Researcher: The target is a bacterial phosphinothricin acetyltransferase, with this sequence: MIREMLPTDGPRVLDIYNMGLESRNATFETTVPLWSDWDKNHLKHSRFVWDADGVVIGWVALSPVSARVMYQGVVEVSIYLDTSCVQKGIGSLLMNHVIQSSENHGIWTLYSSVFPENEGTLKLHDKFNFRCIGYREKIAKLDGVWRDTLLLERRSSVVGKD

The starting binder is a nanobody: QVQLQESGGGLVQAGGSLKLSCTASGLVPILQSLGWFRQIARKKREFVASISRIFGTTNYLDSVKGRFIISRDDAKNTLYLQMNSLKPEDTAVYYCAASTGLRAITAAEEVDYWGQGTQVTVSS

Folding the sequences together gives this model.
């Protein structure tokens, strides 16, 4: 079931994040941050976990894309799932929930930077009507290999429509 | 910012073949879904075929399956429609279409950019 993320989830959130790092298909980051750094760099609202009978198996959180106040409604979304999870649809439920929470908090744009090779996350973003706003050819190295990224956005139809 | 130019239309006898081309220019990398629509006078533009760049999936209008083949050449920024076994009912203006959405286009409402169209006339 989806619930609010608690500070006590920190170790499990970082364990699941590390699974994404180890995949070499989710992020350019290669080291797991301290919880205090992770906490500081993500919004205090719109943080959720999927709790399967006391075991967290996925999470979603938002981070700012700019310190400039005119961009306060533009955030990056991150979703990570335990790679051993066989249950389908958890990513979709997390995305749906964070979209609703983000709009309740005045967010008008969700942004995501994804590897084109990550078919699972591409299908998830497609399901929620993210659109390509850019393609960055060989933008950075991961383990010595130049990687492309696809830049995706979702504009809320309810926040900031006027 | 994005321009789509069609070519290859013309007059052909029933049973014949034509190959349409569509060359894209401008912000081509944001175009993640490409396709072809057609319009018979006084009707809405009808979906014909599409391809998703990132997923590789193709969609076809049922009446053209097995006769039409969509393909692309990324080095030339060109989309193709090979039309075989043409029938008089295939007569229409054919439009190149592109979208920034990830899934292959199936409806006109999903199209972000249109070409100007090329006439295909199939004589009986």
């Amino acid at each position: 079931m989806i619930r609010e993320m608690l500070p006590t989830d920190g170790p499990r959130v970082l364990d699941i994040y590390n699974m994404g790092l180890e995949s070499r298909n989710a992020t350019f980051e290669t080291t797991v941050p301290l919880w205090s750094d992770w906490d500081k760099n993500h919004l205090k609202h719109s943080r959720f976990v999927w709790d399967a009978d006391g075991v967290v198996i996925g999470w979603v959180a938002l981070s700012p894309v700019s310190a400039r106040v005119m961009y306060q409604g533009v955030v990056e979304v991150s979703i990570y799932l335990d790679t051993s999870c066989v249950q389908k649809g958890i990513g979709s439920l997390l995305m749906n929930h964070v979209i609703q929470s983000s709009e309740n908090h005045g967010i008008w744009t969700l942004y995501s930077s994804v590897f084109p090779e990550n078919e699972g996350t591409l299908k998830l973003h497609d399901k929620f009507n993210f659109r390509c706003i850019g393609y960055r050819e060989k933008i950075a190295k991961l383990d010595g290999v130049w990687r492309d990224t696809l830049l995706l956005e979702r504009r809320s139809s309810v926040v900031g429509k006027d | 910012q994005v321009q789509l130019q069609e070519s290859g239309g013309g007059l052909v006898q029933a049973g014949g073949s034509l190959k349409l081309s569509c060359t894209a220019s401008g912000l081509v990398p944001i175009l993640q879904s490409l396709g072809w629509f057609r319009q018979i006078a006084r009707k809405k533009r009808e979906f014909v075929a599409s391809i998703s760049r990132i997923f590789g999936t193709t969609n076809y209008l049922d009446s053209v399956k097995g006769r039409f083949i969509i393909s692309r050449d990324d080095a030339k920024n060109t989309l193709y429609l090979q039309m075989n076994s043409l029938k008089p009912e295939d007569t229409a203006v054919y439009y190149c279409a592109a979208s920034t959405g990830l899934r292959a286009i199936t409806a006109a409402e999903e199209v972000d950019y249109w070409g100007q169209g090329t006439q295909v006339t199939v004589s009986s």

How does it sit?

Modeller: All structures and effects here are predictions, with no binding measurements behind them. Numbering runs sequentially along each chain, without an antibody scheme.

The site spans a target helix carrying L122, K123 and D126, and a strand running from R131 to Y135. In the binder's CDR1, I30 and Q32 rest against target I133 and C132. In CDR2, I54 meets target P116 and F55 lies along the helix. In CDR3, S99, T100 and D112 make polar contacts with target R131, while L102 and R103 gather around target D126.

Each round is compared with the reference, the best design so far, which is initially this one.

Researcher: What is the expected effect of I to L at position 54?

Modeller: It is expected to diminish binding sharply. The binder's I54 rests against target P116, whereas the leucine variant cannot be placed reliably on the target. The two side chains are equally large and both hydrophobic, so the position of the branch may matter.

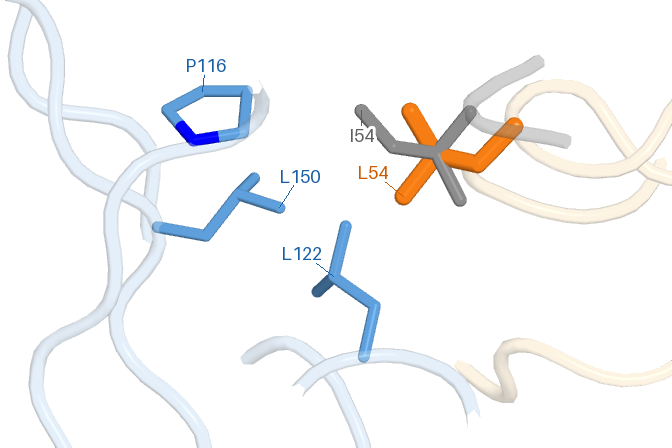
I to L at position 54 near target P116, L122 and L150, with the old side chain gray, the new one orange and target residues blue. Dashes in these pictures mark polar contacts in a single prediction; the description keeps to bonds found in a majority of the models.

Researcher: Does F to M at position 55 sacrifice binding strength?

Modeller: Yes, predicted strength falls. The binder's F55 lies against L122, K123 and D126 on the target helix, and with methionine no dependable pose emerges. A flexible hydrophobic chain may be a poor substitute for a broad, rigid ring.

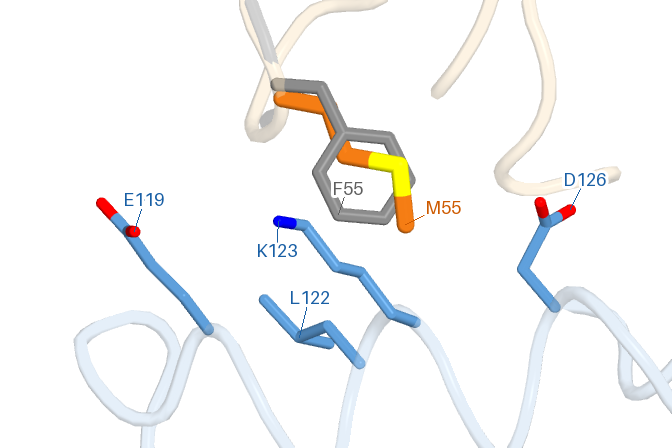
F to M at position 55, with target E119, L122, K123 and D126.

Researcher: How would binding shift with I to W at position 54?

Modeller: It would likely weaken. The placement is uncertain again, so I cannot say what becomes of the contact with target P116. Since neither leucine nor the much larger tryptophan serves, I infer a preference for isoleucine's compact shape.

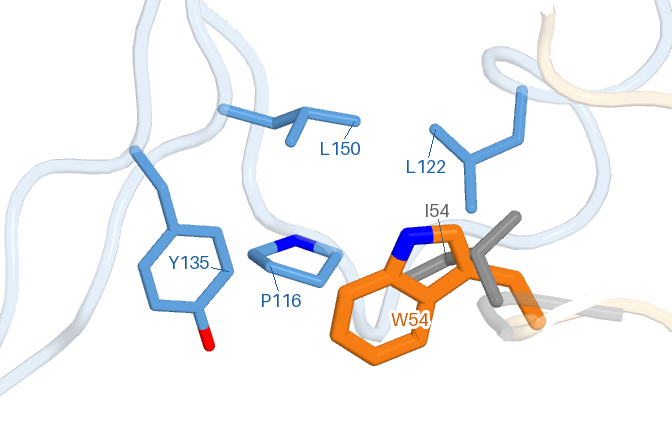
I to W at position 54, with target P116, L122, Y135 and L150.

Researcher: What should we expect from F to Y at position 55?

Modeller: A large drop in predicted binding. Tyrosine adds only a hydroxyl to the ring that lies on the target helix, yet the complex has no trustworthy arrangement. That spot may lack room for a polar tip.

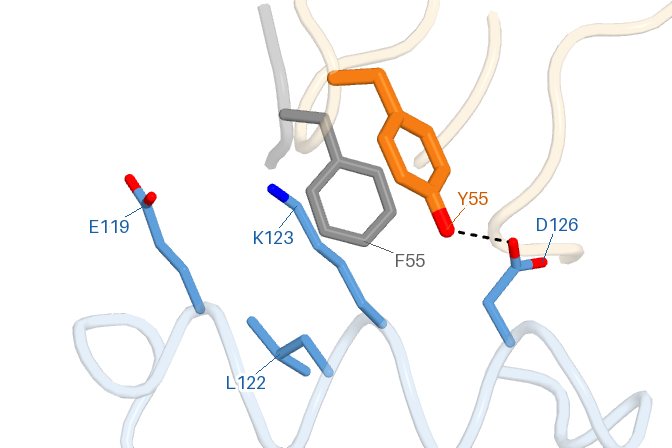
F to Y at position 55, with target E119, L122, K123 and D126.

Researcher: Does D to N at position 112 cost any strength?

Modeller: No, predicted strength is about preserved, and the reference stays. The binder's D112 forms a salt bridge with target R131, while neutral asparagine makes no lasting contact. Binder T100 also loses its hydrogen bond to R131, and binder R103 gains one to target N129. Either these changes offset each other, or the bridge contributes little.

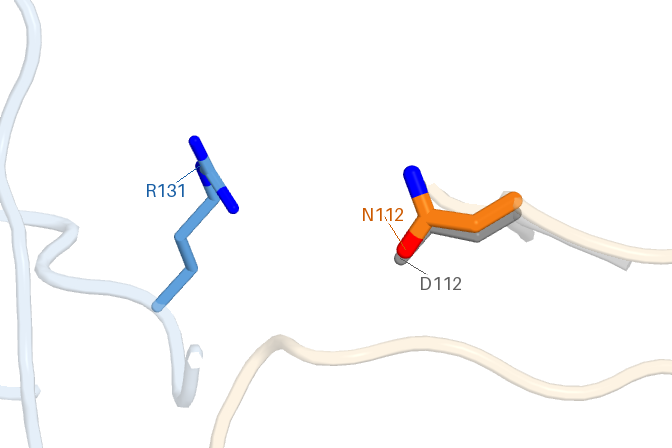
D to N at position 112, with target R131.

Researcher: How would binding respond to P to R at position 29?

Modeller: It would probably strengthen, and this becomes the reference. In CDR1, proline only grazes target C132 and Y135. Arginine lies against Y135 and hydrogen-bonds to it, plausibly because its long chain offers both reach and a polar end. Binder R103 also gains a hydrogen bond to target N129.

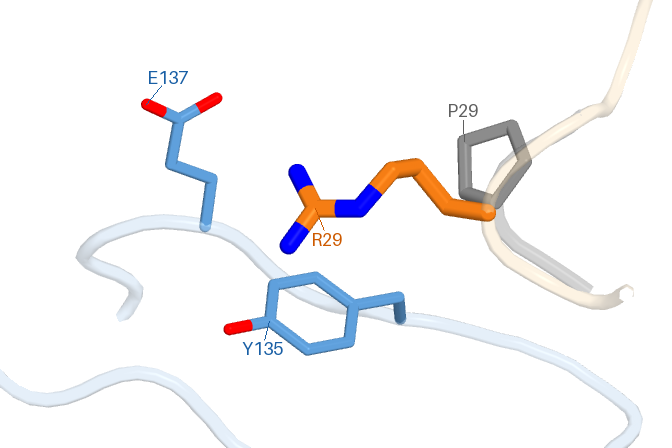
P to R at position 29, with target Y135 and E137.

Researcher: What is the expected effect of R to K at position 103?

Modeller: It is expected to diminish binding. The binder's R103 makes a salt bridge with target D126 and hydrogen-bonds to that residue's backbone and to N129. Lysine loses all three, keeping only its own backbone hydrogen bond and some packing with D126. The charge is unchanged, which suggests that arginine's flat head, with its several donors, is what fits.

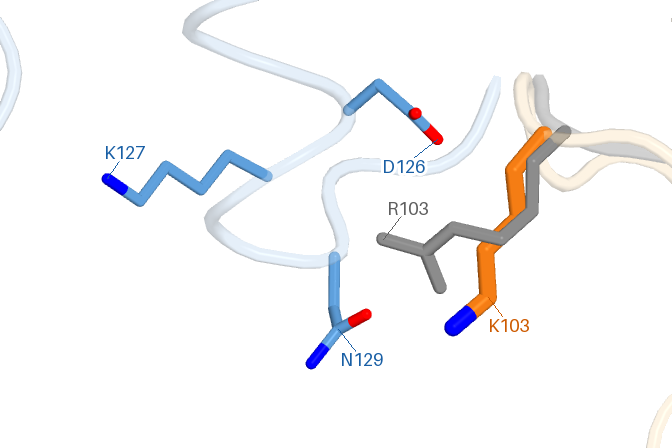
R to K at position 103, with target D126, K127 and N129.

Researcher: Is strength sacrificed by T to W at position 100?

Modeller: Yes, heavily, in the prediction. The binder's T100 hydrogen-bonds to target R131 and nestles against C132, with which it pairs backbone to backbone. The tryptophan variant has no reliable placement. A bulky ring could keep the two backbones apart.

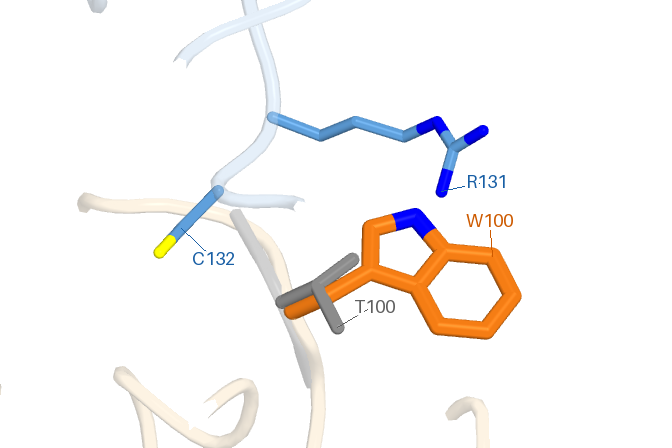
T to W at position 100, with target R131 and C132.

Researcher: How would binding shift with D to A at position 112?

Modeller: It would probably hardly shift, so the reference is unchanged. Alanine gives up the salt bridge with target R131 and makes no persistent contact in its place. Together with the asparagine result, this suggests the bridge is dispensable.

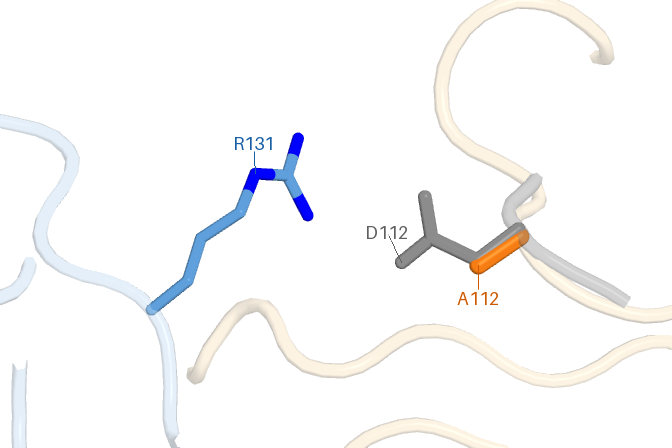
D to A at position 112, with target R131.

Researcher: What effect is expected from T to Y at position 100?

Modeller: Binding is expected to diminish greatly. Threonine's close fit with target R131 and C132 gives way to an uncertain pose. Tyrosine has a hydroxyl too, but at the far end of a ring. Both aromatic replacements point to limited space beside the target strand.

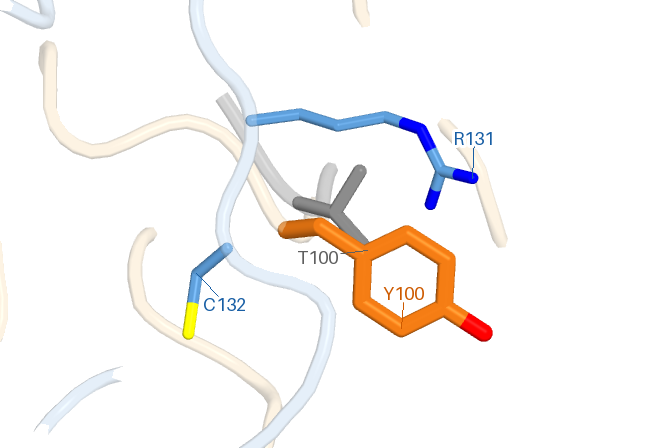
T to Y at position 100, with target R131 and C132.

Researcher: Does S to G at position 33 sacrifice strength?

Modeller: No, predicted strength improves, and this round supplies the new reference, with R29 retained. Neither residue at this CDR1 position stays in touch with the target, so direct contacts do not explain it. Binder I54 does regain its contact with target P116, which had lapsed in the previous reference. Glycine may let the loops settle differently.

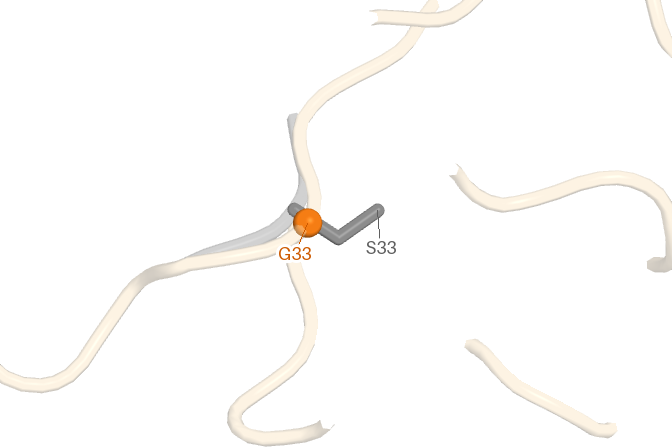
S to G at position 33, with no target residue close enough to be drawn.

Researcher: How would this reference respond to R to K at position 103?

Modeller: Binding would likely weaken a great deal. Lysine again lacks the salt bridge to target D126 and the side-chain hydrogen bonds to the D126 backbone and N129. Binder I54 also loses touch with target P116. The preference for arginine thus holds in both backgrounds.

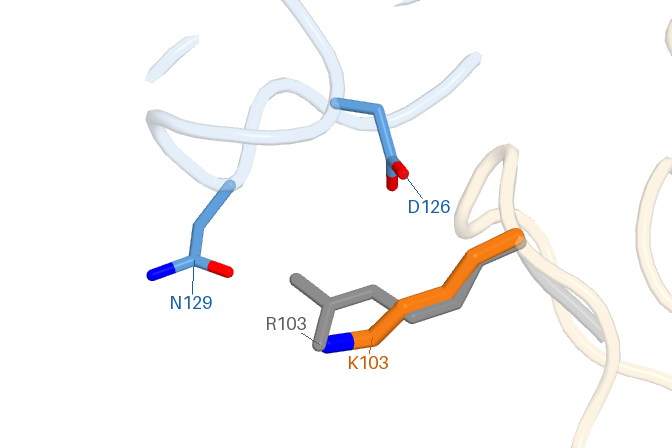
R to K at position 103, with target D126 and N129.

Researcher: And what is expected of F to Y at position 55 in this background?

Modeller: Binding is expected to fall steeply. This time there is a pose to inspect. Tyrosine hydrogen-bonds to the backbone of target L122 and K123, but of phenylalanine's packing partners it keeps only K123. Binder I30, I54 and L102 also lose contact with target C132, P116 and L122, respectively. Accommodating the hydroxyl seems to cost more in fit than the new bonds return.

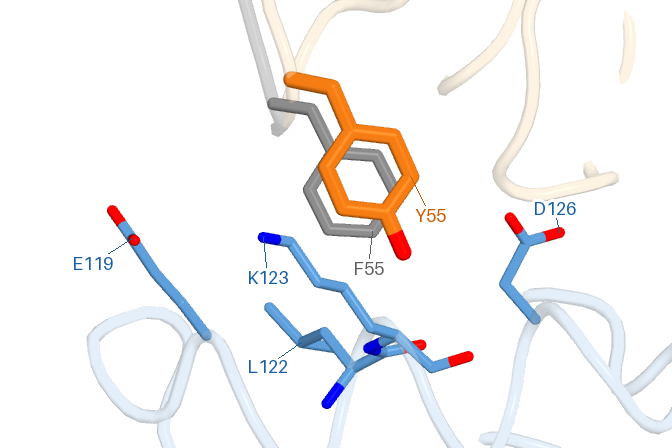
F to Y at position 55, with target E119, L122, K123 and D126.

Researcher: Does R to Y at position 103 give up strength?

Modeller: Yes, a great deal of predicted strength is lost. Arginine ties together target D126 and N129, whereas the tyrosine variant cannot be positioned with confidence. Tyrosine has neither the charge nor the multiple donors, which fits the inference drawn from lysine.

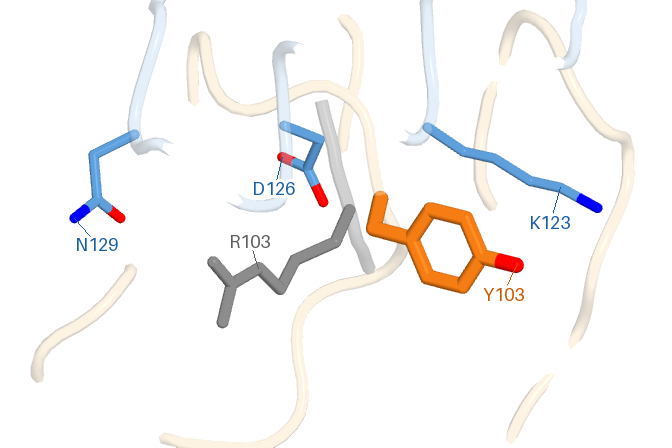
R to Y at position 103, with target K123, D126 and N129.

Researcher: How would binding shift with G to L at position 101?

Modeller: It would probably strengthen substantially, making this the reference, with R29 and G33 carried along. In CDR3, glycine merely brushes target F130 and R131. Leucine lies against N129 and R131. Both are polar, but their carbon portions offer surface for a hydrophobic neighbour, so leucine probably fills space that glycine leaves empty.

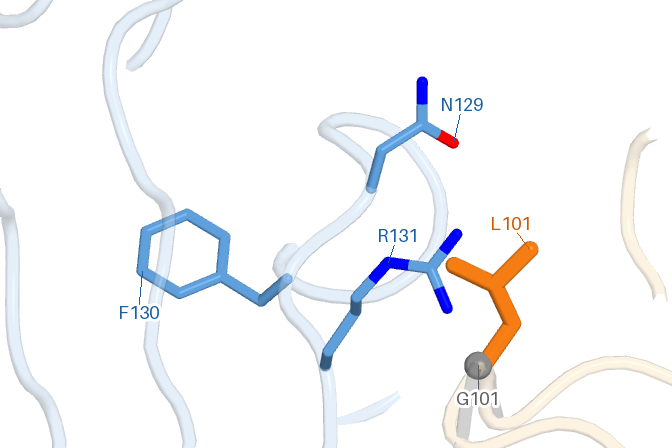
G to L at position 101, with target N129, F130 and R131.

Researcher: What is the expected effect of L to E at position 102?

Modeller: It is expected to diminish binding severely. The binder's L102 sits against target L122, D126 and L152, and the glutamate variant yields no credible pose. A carboxylate there would presumably face two hydrophobic leucines and the like charge of D126.

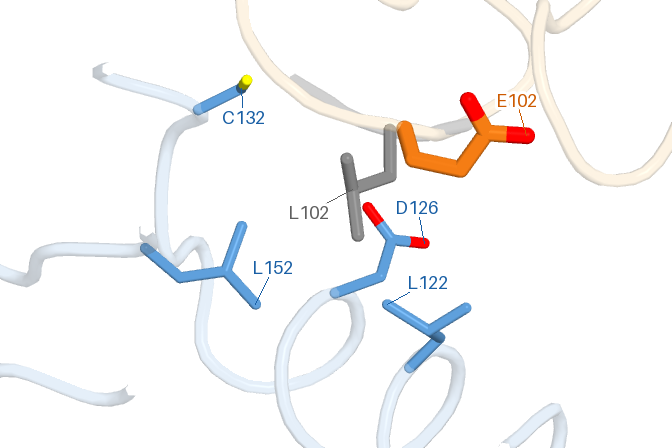
L to E at position 102, with the variant laid onto the earlier design's pose beside target L122, D126, C132 and L152.

Researcher: Does F to K at position 55 sacrifice strength?

Modeller: Yes, the predicted loss is large. Lysine gives up the ring's contacts with target L122, K123 and D126, and only skims E119. Binder I54 and L102 part from target P116 and L122, and binder R103 loses its own backbone hydrogen bond to D126. Nearby acidic residues apparently cannot compensate for losing the nonpolar ring.

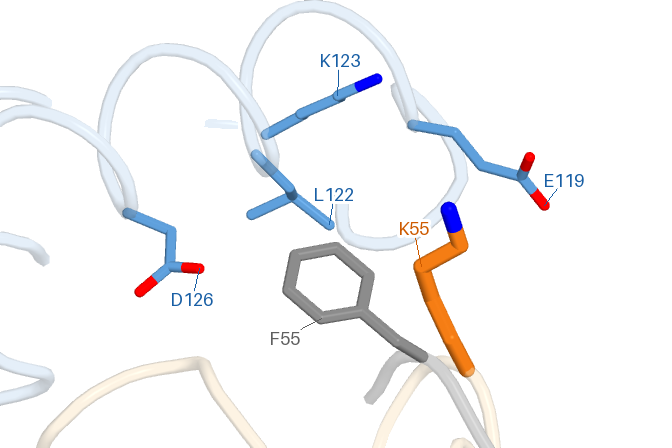
F to K at position 55, with target E119, L122, K123 and D126.

Researcher: Which design comes out best overall?

Modeller: The one combining P to R at position 29, S to G at position 33 and G to L at position 101. It is predicted to bind far better than the start, with a confidently modelled interface. Its sequence is: QVQLQESGGGLVQAGGSLKLSCTASGLVRILQGLGWFRQIARKKREFVASISRIFGTTNYLDSVKGRFIISRDDAKNTLYLQMNSLKPEDTAVYYCAASTLLRAITAAEEVDYWGQGTQVTVSS

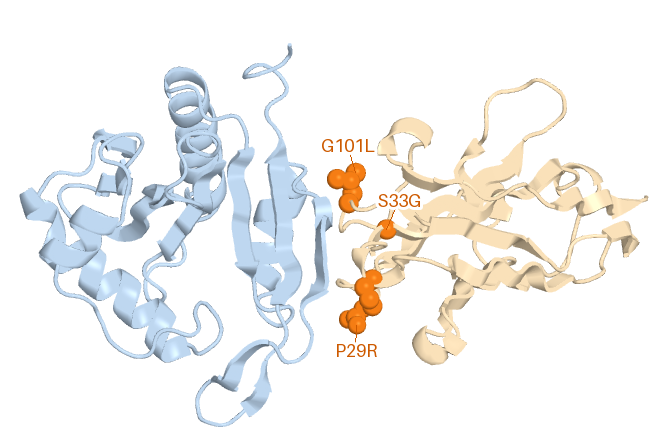
The whole final complex, with the target pale blue, the binder pale orange and side chains that differ from the start as orange spheres.

Researcher: What does this target want from a binder?

Modeller: The predictions favor a close hydrophobic fit around a few precise polar contacts. At the target helix, that means phenylalanine at binder position 55, leucine at 102, and arginine at 103 to engage D126 and N129. Beside target P116, they favor isoleucine at 54.

Along the target strand, they favor a small residue like threonine at 100, pairing its backbone with C132, and leucine at 101 to cover N129 and R131. Arginine at 29 reaches target Y135, though in the final model it keeps the packing without the hydrogen bond. Glycine at 33 seems to help indirectly. Binder I30 and Q32 also touch the strand, but their alternatives are untested, and the charge at 112 appears optional.

The predictions argue against large rings at 54 or 100, a polar tip or flexible chain at 55, and an acid at 102. Even replacements that look conservative fare poorly: leucine at 54, tyrosine at 55 and lysine at 103.